The target was a histidine triad (HIT) family protein.

Target sequence: MAEDCIFCRIVAGDIPGRIVAETDHAVAFLDANPLAPGHTLVVPREHYARLDEIPSDEAADLFGAVHDITDSVEAAVDADAVSIGINDGEAAGQEVPHTHVHLVPRFEGDGGGPFHAINPNSEQPSDAELDEIADAIRDA

Starting binder sequence: RPRFITITATVPAKRPGRRLTFVIILEPKGGSPADLAENERRFRRVYDALDEFASRPRNYRISHRRQ

All structures and effects on binding described here were computed, and none was measured.

The first variant changed binder arginine 18 to asparagine and glutamate 52 to valine. Arg18, in a loop, had formed a salt bridge with target Glu74, while Glu52, in the helix, had rested against target Asp57 and Ala60. The pair was predicted to be harmless but offered no gain, so the starting design remained the current lead. Asn18 made no lasting contact, and Val52 kept only target Ala60, suggesting that the lost interactions were dispensable.

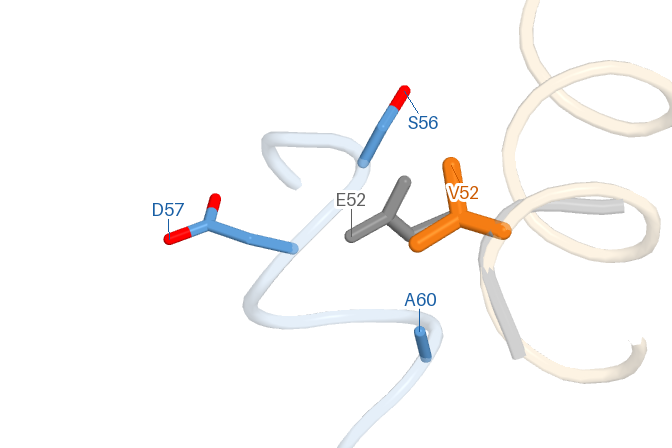
Binder glutamate 52 (old side chain, gray) to valine (new, orange), with target Ser56, Asp57 and Ala60 in blue. In every panel, a dashed line is a polar contact in that particular model; some don't hold up in repeat predictions, and the text doesn't count them.

Binder leucine 20 and arginine 45 were both changed to alanine. Leu20, on the second strand, had packed against target His67, Thr70 and Ile84. Arg45, in the helix, had lain against target Asp52 and hydrogen-bonded to its backbone. The calculation strongly disfavored this variant and could not place it reliably on the target. Trimming both side chains probably removed support from strand and helix together, though their shares could not be separated.

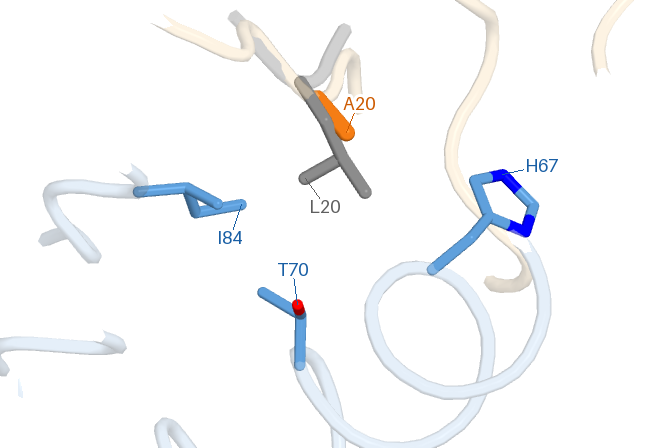
Binder leucine 20 to alanine, with target His67, Thr70 and Ile84.

Further along the second strand, binder isoleucine 25 went to valine and leucine 26 to phenylalanine. Ile25 had paired its backbone with target Ile86 and Asp88 and touched target Phe115 and His116, while Leu26 had leaned on target Asp88. The combination was predicted to be harmful. The backbone pairing survived and Phe26 still met target Asp88, but Val25 traded target His116 for Ala92. Binder Phe4 also lost target Ala91, and binder Arg56 lost target Ala60, so the fit may have loosened more widely.

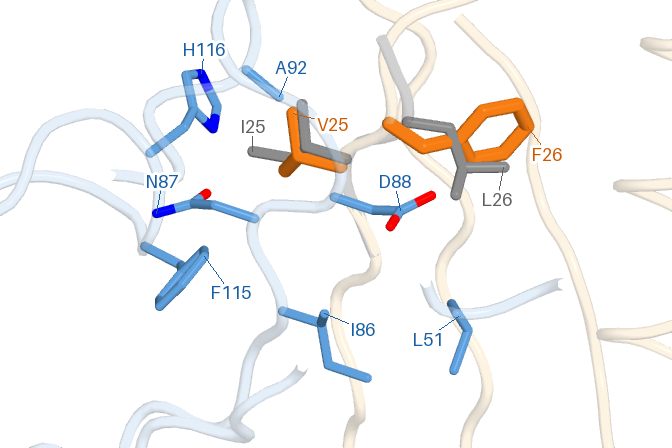
Binder isoleucine 25 to valine and leucine 26 to phenylalanine, with target residues including Ile86, Asp88, Ala92, Phe115 and His116.

On the same binder strand, threonine 21 was changed to serine and phenylalanine 22 to valine. Thr21 had only grazed target Ile84, whereas Phe22 had sat among target Phe63, Val66 and Ile84. This variant was disfavored, and no dependable bound arrangement emerged. Valine was probably too short to fill that hydrophobic patch, although serine's weaker preference for strands may also have mattered.

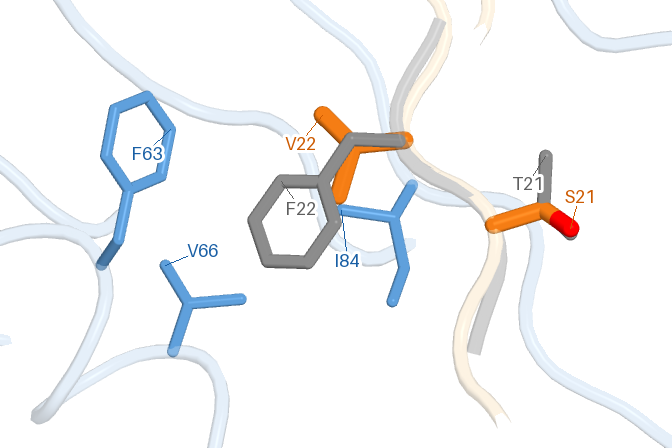
Binder phenylalanine 22 to valine and threonine 21 to serine, with target Phe63, Val66 and Ile84.

Binder phenylalanine 22 to serine was then tried alone, replacing the ring that had met target Phe63, Val66 and Ile84. The substitution was predicted to be very harmful. The binder's position became uncertain, so new contacts could not be assigned. A small polar side chain most likely left the hydrophobic patch unfilled, pointing to Phe22 as an anchor.

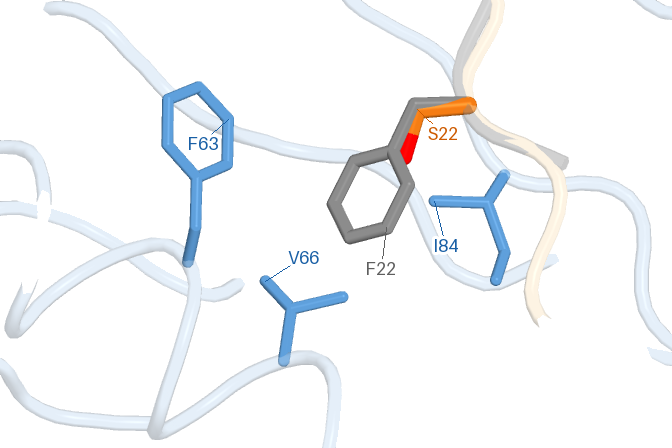
Binder phenylalanine 22 to serine, with target Phe63, Val66 and Ile84.

On the binder's first strand, valine 11, which had just brushed target His67, was changed to alanine. The calculation disfavored the substitution and gave no trustworthy model of the complex. So faint a contact did not explain the result. Valine suits strands better than alanine and may have supported the binder's own fold.

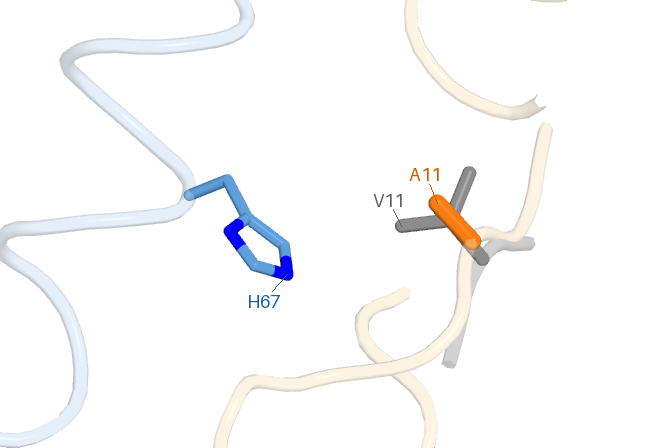
Binder valine 11 to alanine, beside target His67.

Binder arginine 58 to asparagine altered a loop residue that had formed a salt bridge with target Asp68. The predicted effect was neutral, and the current lead was kept. Asn58 had no persistent partner, and binder Arg56 came away from target Ala60. The salt bridge apparently contributed little, as is common for charge pairs exposed to water.

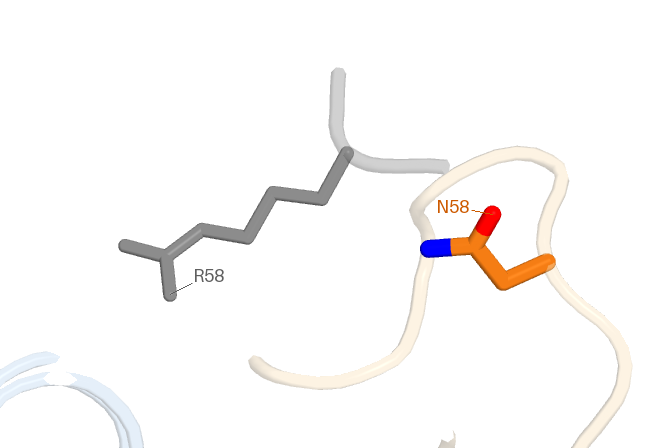
Binder arginine 58 to asparagine, with the old binder laid onto the new pose and no target residue near enough to draw.

Another variant combined binder lysine 14 to glutamine with glutamate 27 to aspartate, both in loops. Lys14 had touched target His67 and Asp68, hydrogen-bonding to the latter's backbone. Glu27 had formed a salt bridge with target Arg50, hydrogen-bonded to target Arg50, Asp88 and Glu90, and lain against target Gly89 and Ala91. Together the substitutions were predicted to be harmful. Gln14 hydrogen-bonded to target Asp68 but lost His67. Asp27 lost the salt bridge and bonded to the backbone of target Ala91 instead of Glu90. Either the reduced packing or a carboxylate left without its charge partner could have been responsible.

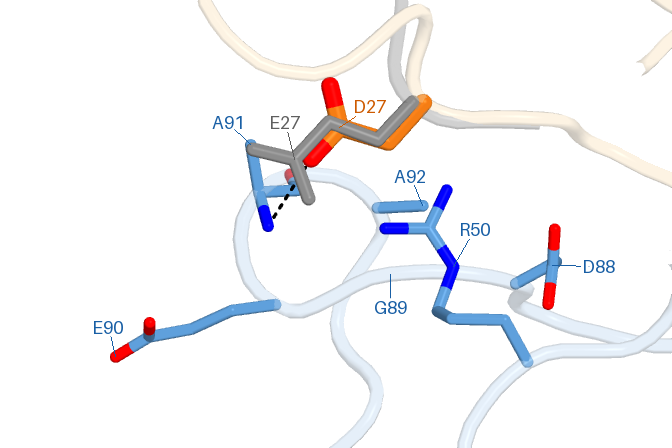
Binder glutamate 27 to aspartate, with target Arg50 and Asp88 through Ala92.

Binder glutamate 27 to alanine came next, along with glycine 31 to aspartate. Glu27 had engaged target Arg50 and the loop following target Asp88, while Gly31, also in a loop, had made no regular contact. The calculation strongly favored this variant, which became the current lead. Ala27 kept the backbone hydrogen bonds to target Arg50 and Asp88 and still touched target Gly89, while Asp31 found no steady partner. Binder Arg42 lost its salt bridge to target Asp88 but also its closeness to the like charge of target Arg50, and binder Arg56 left target Ala60. Removing a carboxylate beside an acidic target loop may have helped, or Asp31 may have steadied the binder's loop. The contacts did not settle which.

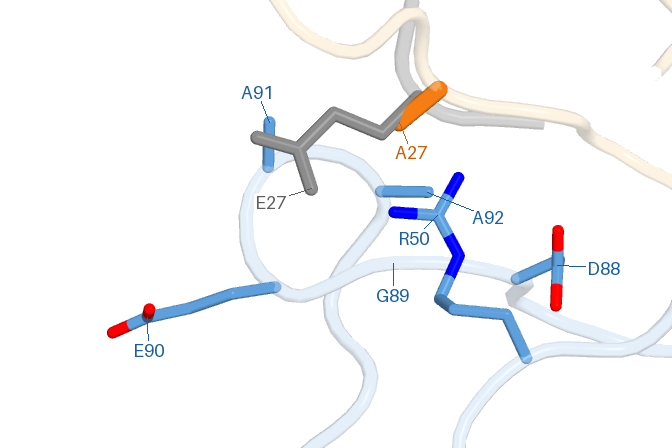
Binder glutamate 27 to alanine, with target Arg50 and Asp88 through Ala92.

On this background, binder leucine 20 went to lysine and isoleucine 25 to glutamine. Leu20 had covered target His67, Thr70 and Ile84, and Ile25 had touched target His116 while pairing with the target strand. The variant was predicted to be very harmful, and its placement was unreliable. A charge against a largely nonpolar patch was a plausible cause, consistent with the earlier loss of Leu20, though neither variant isolated that position.

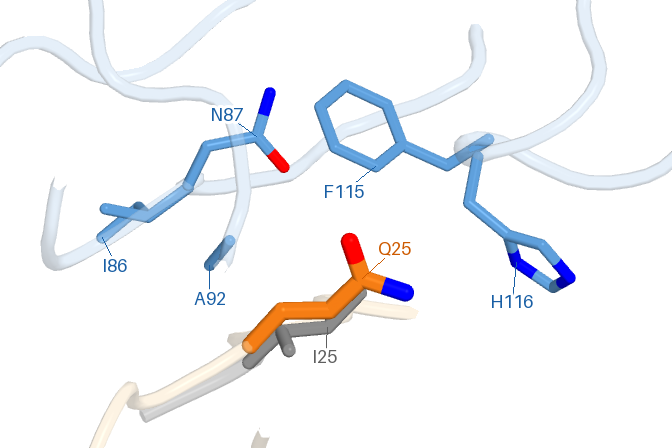
Binder isoleucine 25 to glutamine, with target Ile86, Asn87, Ala92, Phe115 and His116.

Within the binder's helix, alanine 49 was changed to proline. Ala49 had been in only light contact with target Ala59 and Phe63. This substitution was heavily disfavored, leaving no credible bound model. Proline lacks the amide hydrogen needed for helical hydrogen bonding, so it probably distorted the helix where it faced the target.

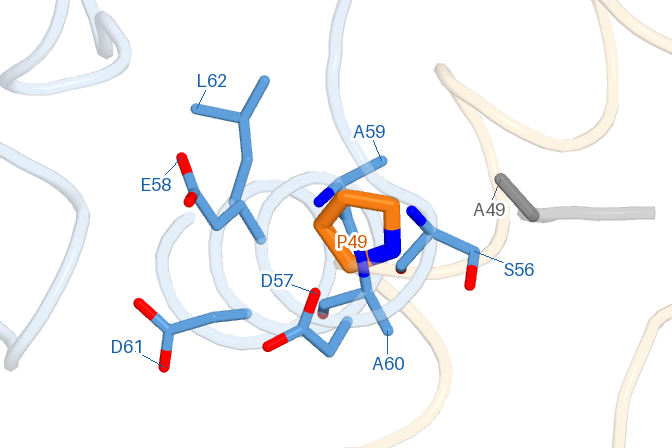
Binder alanine 49 to proline, with the variant laid onto the earlier design's pose beside target Ser56 through Leu62.

Binder alanine 13 to leucine was paired with glutamate 52 to isoleucine. Ala13, in a loop, had skimmed target His67 and Asp71, and Glu52 had no stable contact in the current lead. The calculation strongly disfavored the pair. Leu13 packed against target His67, and Ile52 against target Ser56 and Ala60. Binder Lys14 lost its hold on target Asp68, binder Arg15 exchanged a backbone hydrogen bond to target Asp71 for a salt bridge, and binder Arg42 again approached target Arg50. Since valine had been tolerated at binder position 52, displacement of the loop by the bulkier leucine seemed the likelier cause, though it was not tested alone.

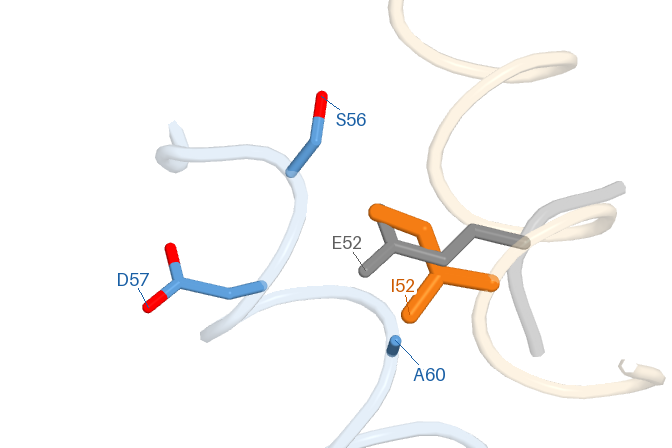
Binder glutamate 52 to isoleucine, with target Ser56, Asp57 and Ala60.

The next variant took binder arginine 45 to lysine and arginine 61 to threonine. Arg45 had hydrogen-bonded to the backbone of target Asp52, while Arg61, on the third strand, had no consistent target contact. Predicted to be helpful, both substitutions were carried into the current lead. Lys45 retained the hydrogen bond and added packing against target Asp52, and Thr61 remained unengaged. Lysine may have fitted more snugly, or threonine may have stabilized its strand.

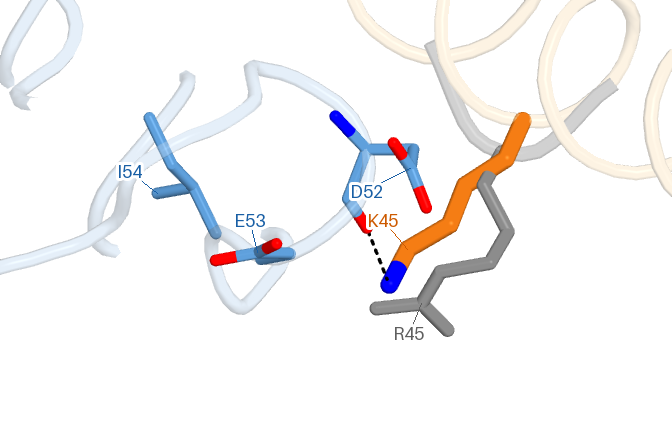
Binder arginine 45 to lysine, with target Asp52, Glu53 and Ile54.

One helical turn away, binder arginine 42 was changed to serine. Arg42 had lain against target Asp52 and formed a salt bridge with it. The calculation was essentially indifferent, and the substitution was not kept. Ser42 touched and hydrogen-bonded to target Asp52, while binder Lys29 took up a salt bridge with that residue, which probably compensated.

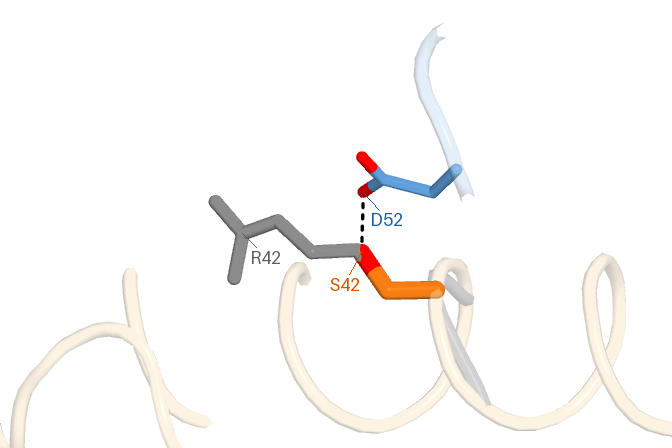
Binder arginine 42 to serine, beside target Asp52.

In the loop after the binder's helix, proline 57, which had no sustained contact with the target, was changed to phenylalanine. This variant was favored and became the current lead. Phe57 packed against target His67. Binder Phe22 regained target Phe63 and binder Ala27 reached target Ala92, although binder Arg42 came close to target Arg50 again. The aromatic ring likely added useful packing on the histidine and may have helped seat the rest of the interface.

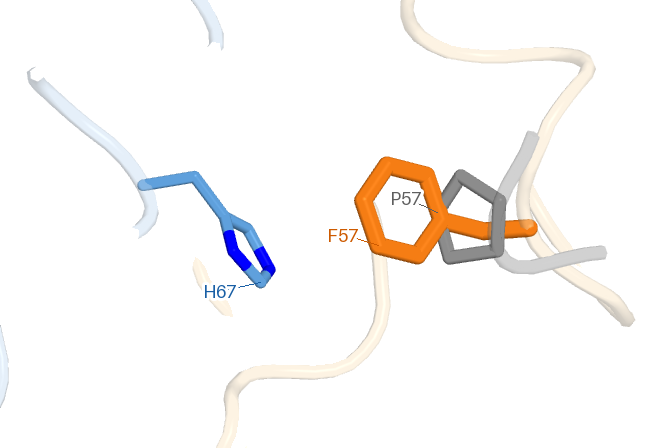
Binder proline 57 to phenylalanine, beside target His67.

Binder isoleucine 25 to glutamine then reappeared, now with leucine 26 to tyrosine. The side chain of Ile25 had touched target Phe115 and His116, and that of Leu26 had touched target Asp88. The pair was predicted to be harmless, without displacing the current lead. Gln25 lost the packing but preserved the backbone bonds to target Ile86 and Asp88, and Tyr26 only brushed target Arg50 and Asp88. Binder Arg42 moved clear of target Arg50. The lost packing was apparently either minor in this design or offset by reduced repulsion.

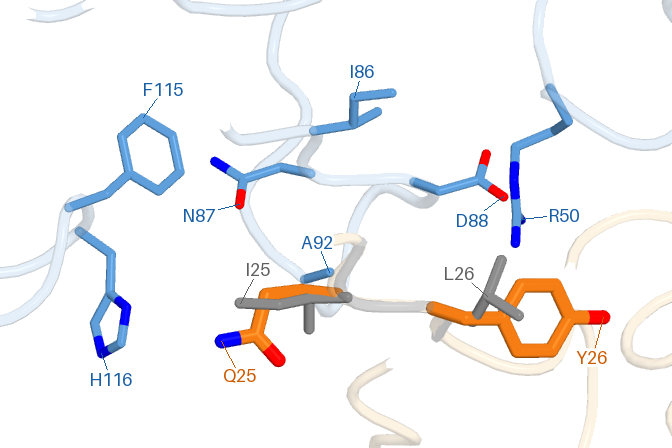
Binder isoleucine 25 to glutamine and leucine 26 to tyrosine, with target residues including Arg50, Ile86, Asp88, Phe115 and His116.

Binder valine 23, whose backbone had joined the second strand to target Ile84 and Ile86, was changed to leucine. The calculation neither favored nor disfavored it, so valine stayed. Leu23 maintained the pairing and reached target Phe115, while binder Arg18 lost a hydrogen bond to the backbone of target Asp80. These changes may have been small or may have cancelled.

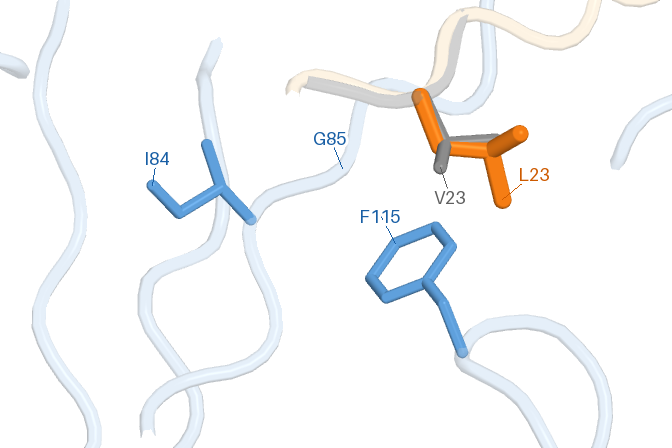
Binder valine 23 to leucine, with target Ile84, Gly85 and Phe115.

Binder isoleucine 25 to arginine put a charged side chain where a nonpolar one had met target Phe115 and His116. It was predicted to make little difference and was not adopted. Arg25 gave up that packing, hydrogen-bonded to the backbone of target Ala92 and kept the strand pairing. The position seemed open enough to accommodate a long polar side chain.

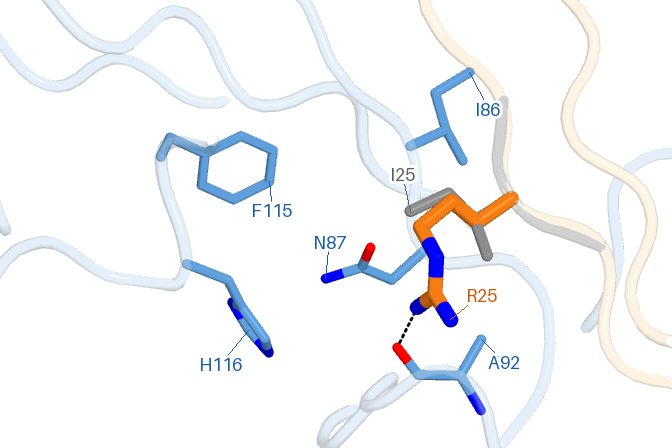
Binder isoleucine 25 to arginine, with target Ile86, Asn87, Ala92, Phe115 and His116.

The best design overall carried binder glutamate 27 to alanine, glycine 31 to aspartate, arginine 45 to lysine, proline 57 to phenylalanine and arginine 61 to threonine. The calculation strongly favored it over the start and modelled its interface with confidence.

Final binder sequence: RPRFITITATVPAKRPGRRLTFVIILAPKGDSPADLAENERRFRKVYDALDEFASRFRNYTISHRRQ

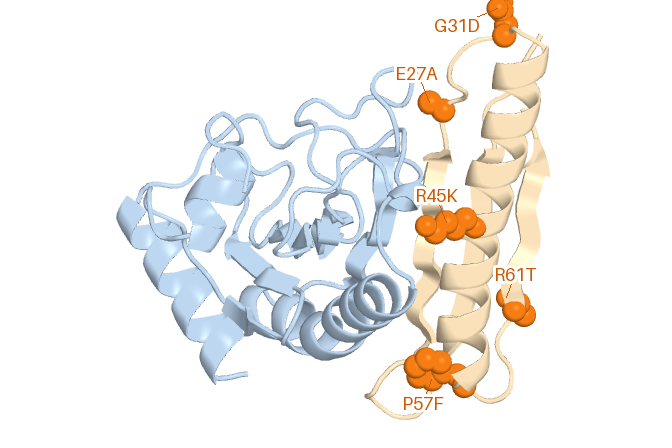
The whole final complex, with the target in pale blue, the binder in pale orange and side chains that differ from the start as orange spheres.

Taken together, the predictions favored a binder that paired its backbone at positions 23, 25 and 27 with target Ile84, Ile86 and Asp88 and covered the neighboring hydrophobic surface. The clearest side-chain need was a large nonpolar residue at binder position 22, with Leu20 probably important too. Binder Ile24, Val46, Leu50 and Phe53 extended that cover over target Leu51 and Phe63 but were never varied. An aromatic ring at binder position 57, against target His67, was favored on its own, whereas binder Ala27 and Lys45 were each favored only as part of a pair.

The calculation tolerated long polar side chains at binder position 25 and the loss of salt bridges from binder positions 18, 42 and 58. It argued against shrinking binder Phe22 or Val11 and against proline at position 49 in the helix. On the less certain evidence of paired substitutions, it also disfavored alanine or lysine at binder position 20, bulk at 13, Val25 together with Phe26, and Gln14 together with Asp27.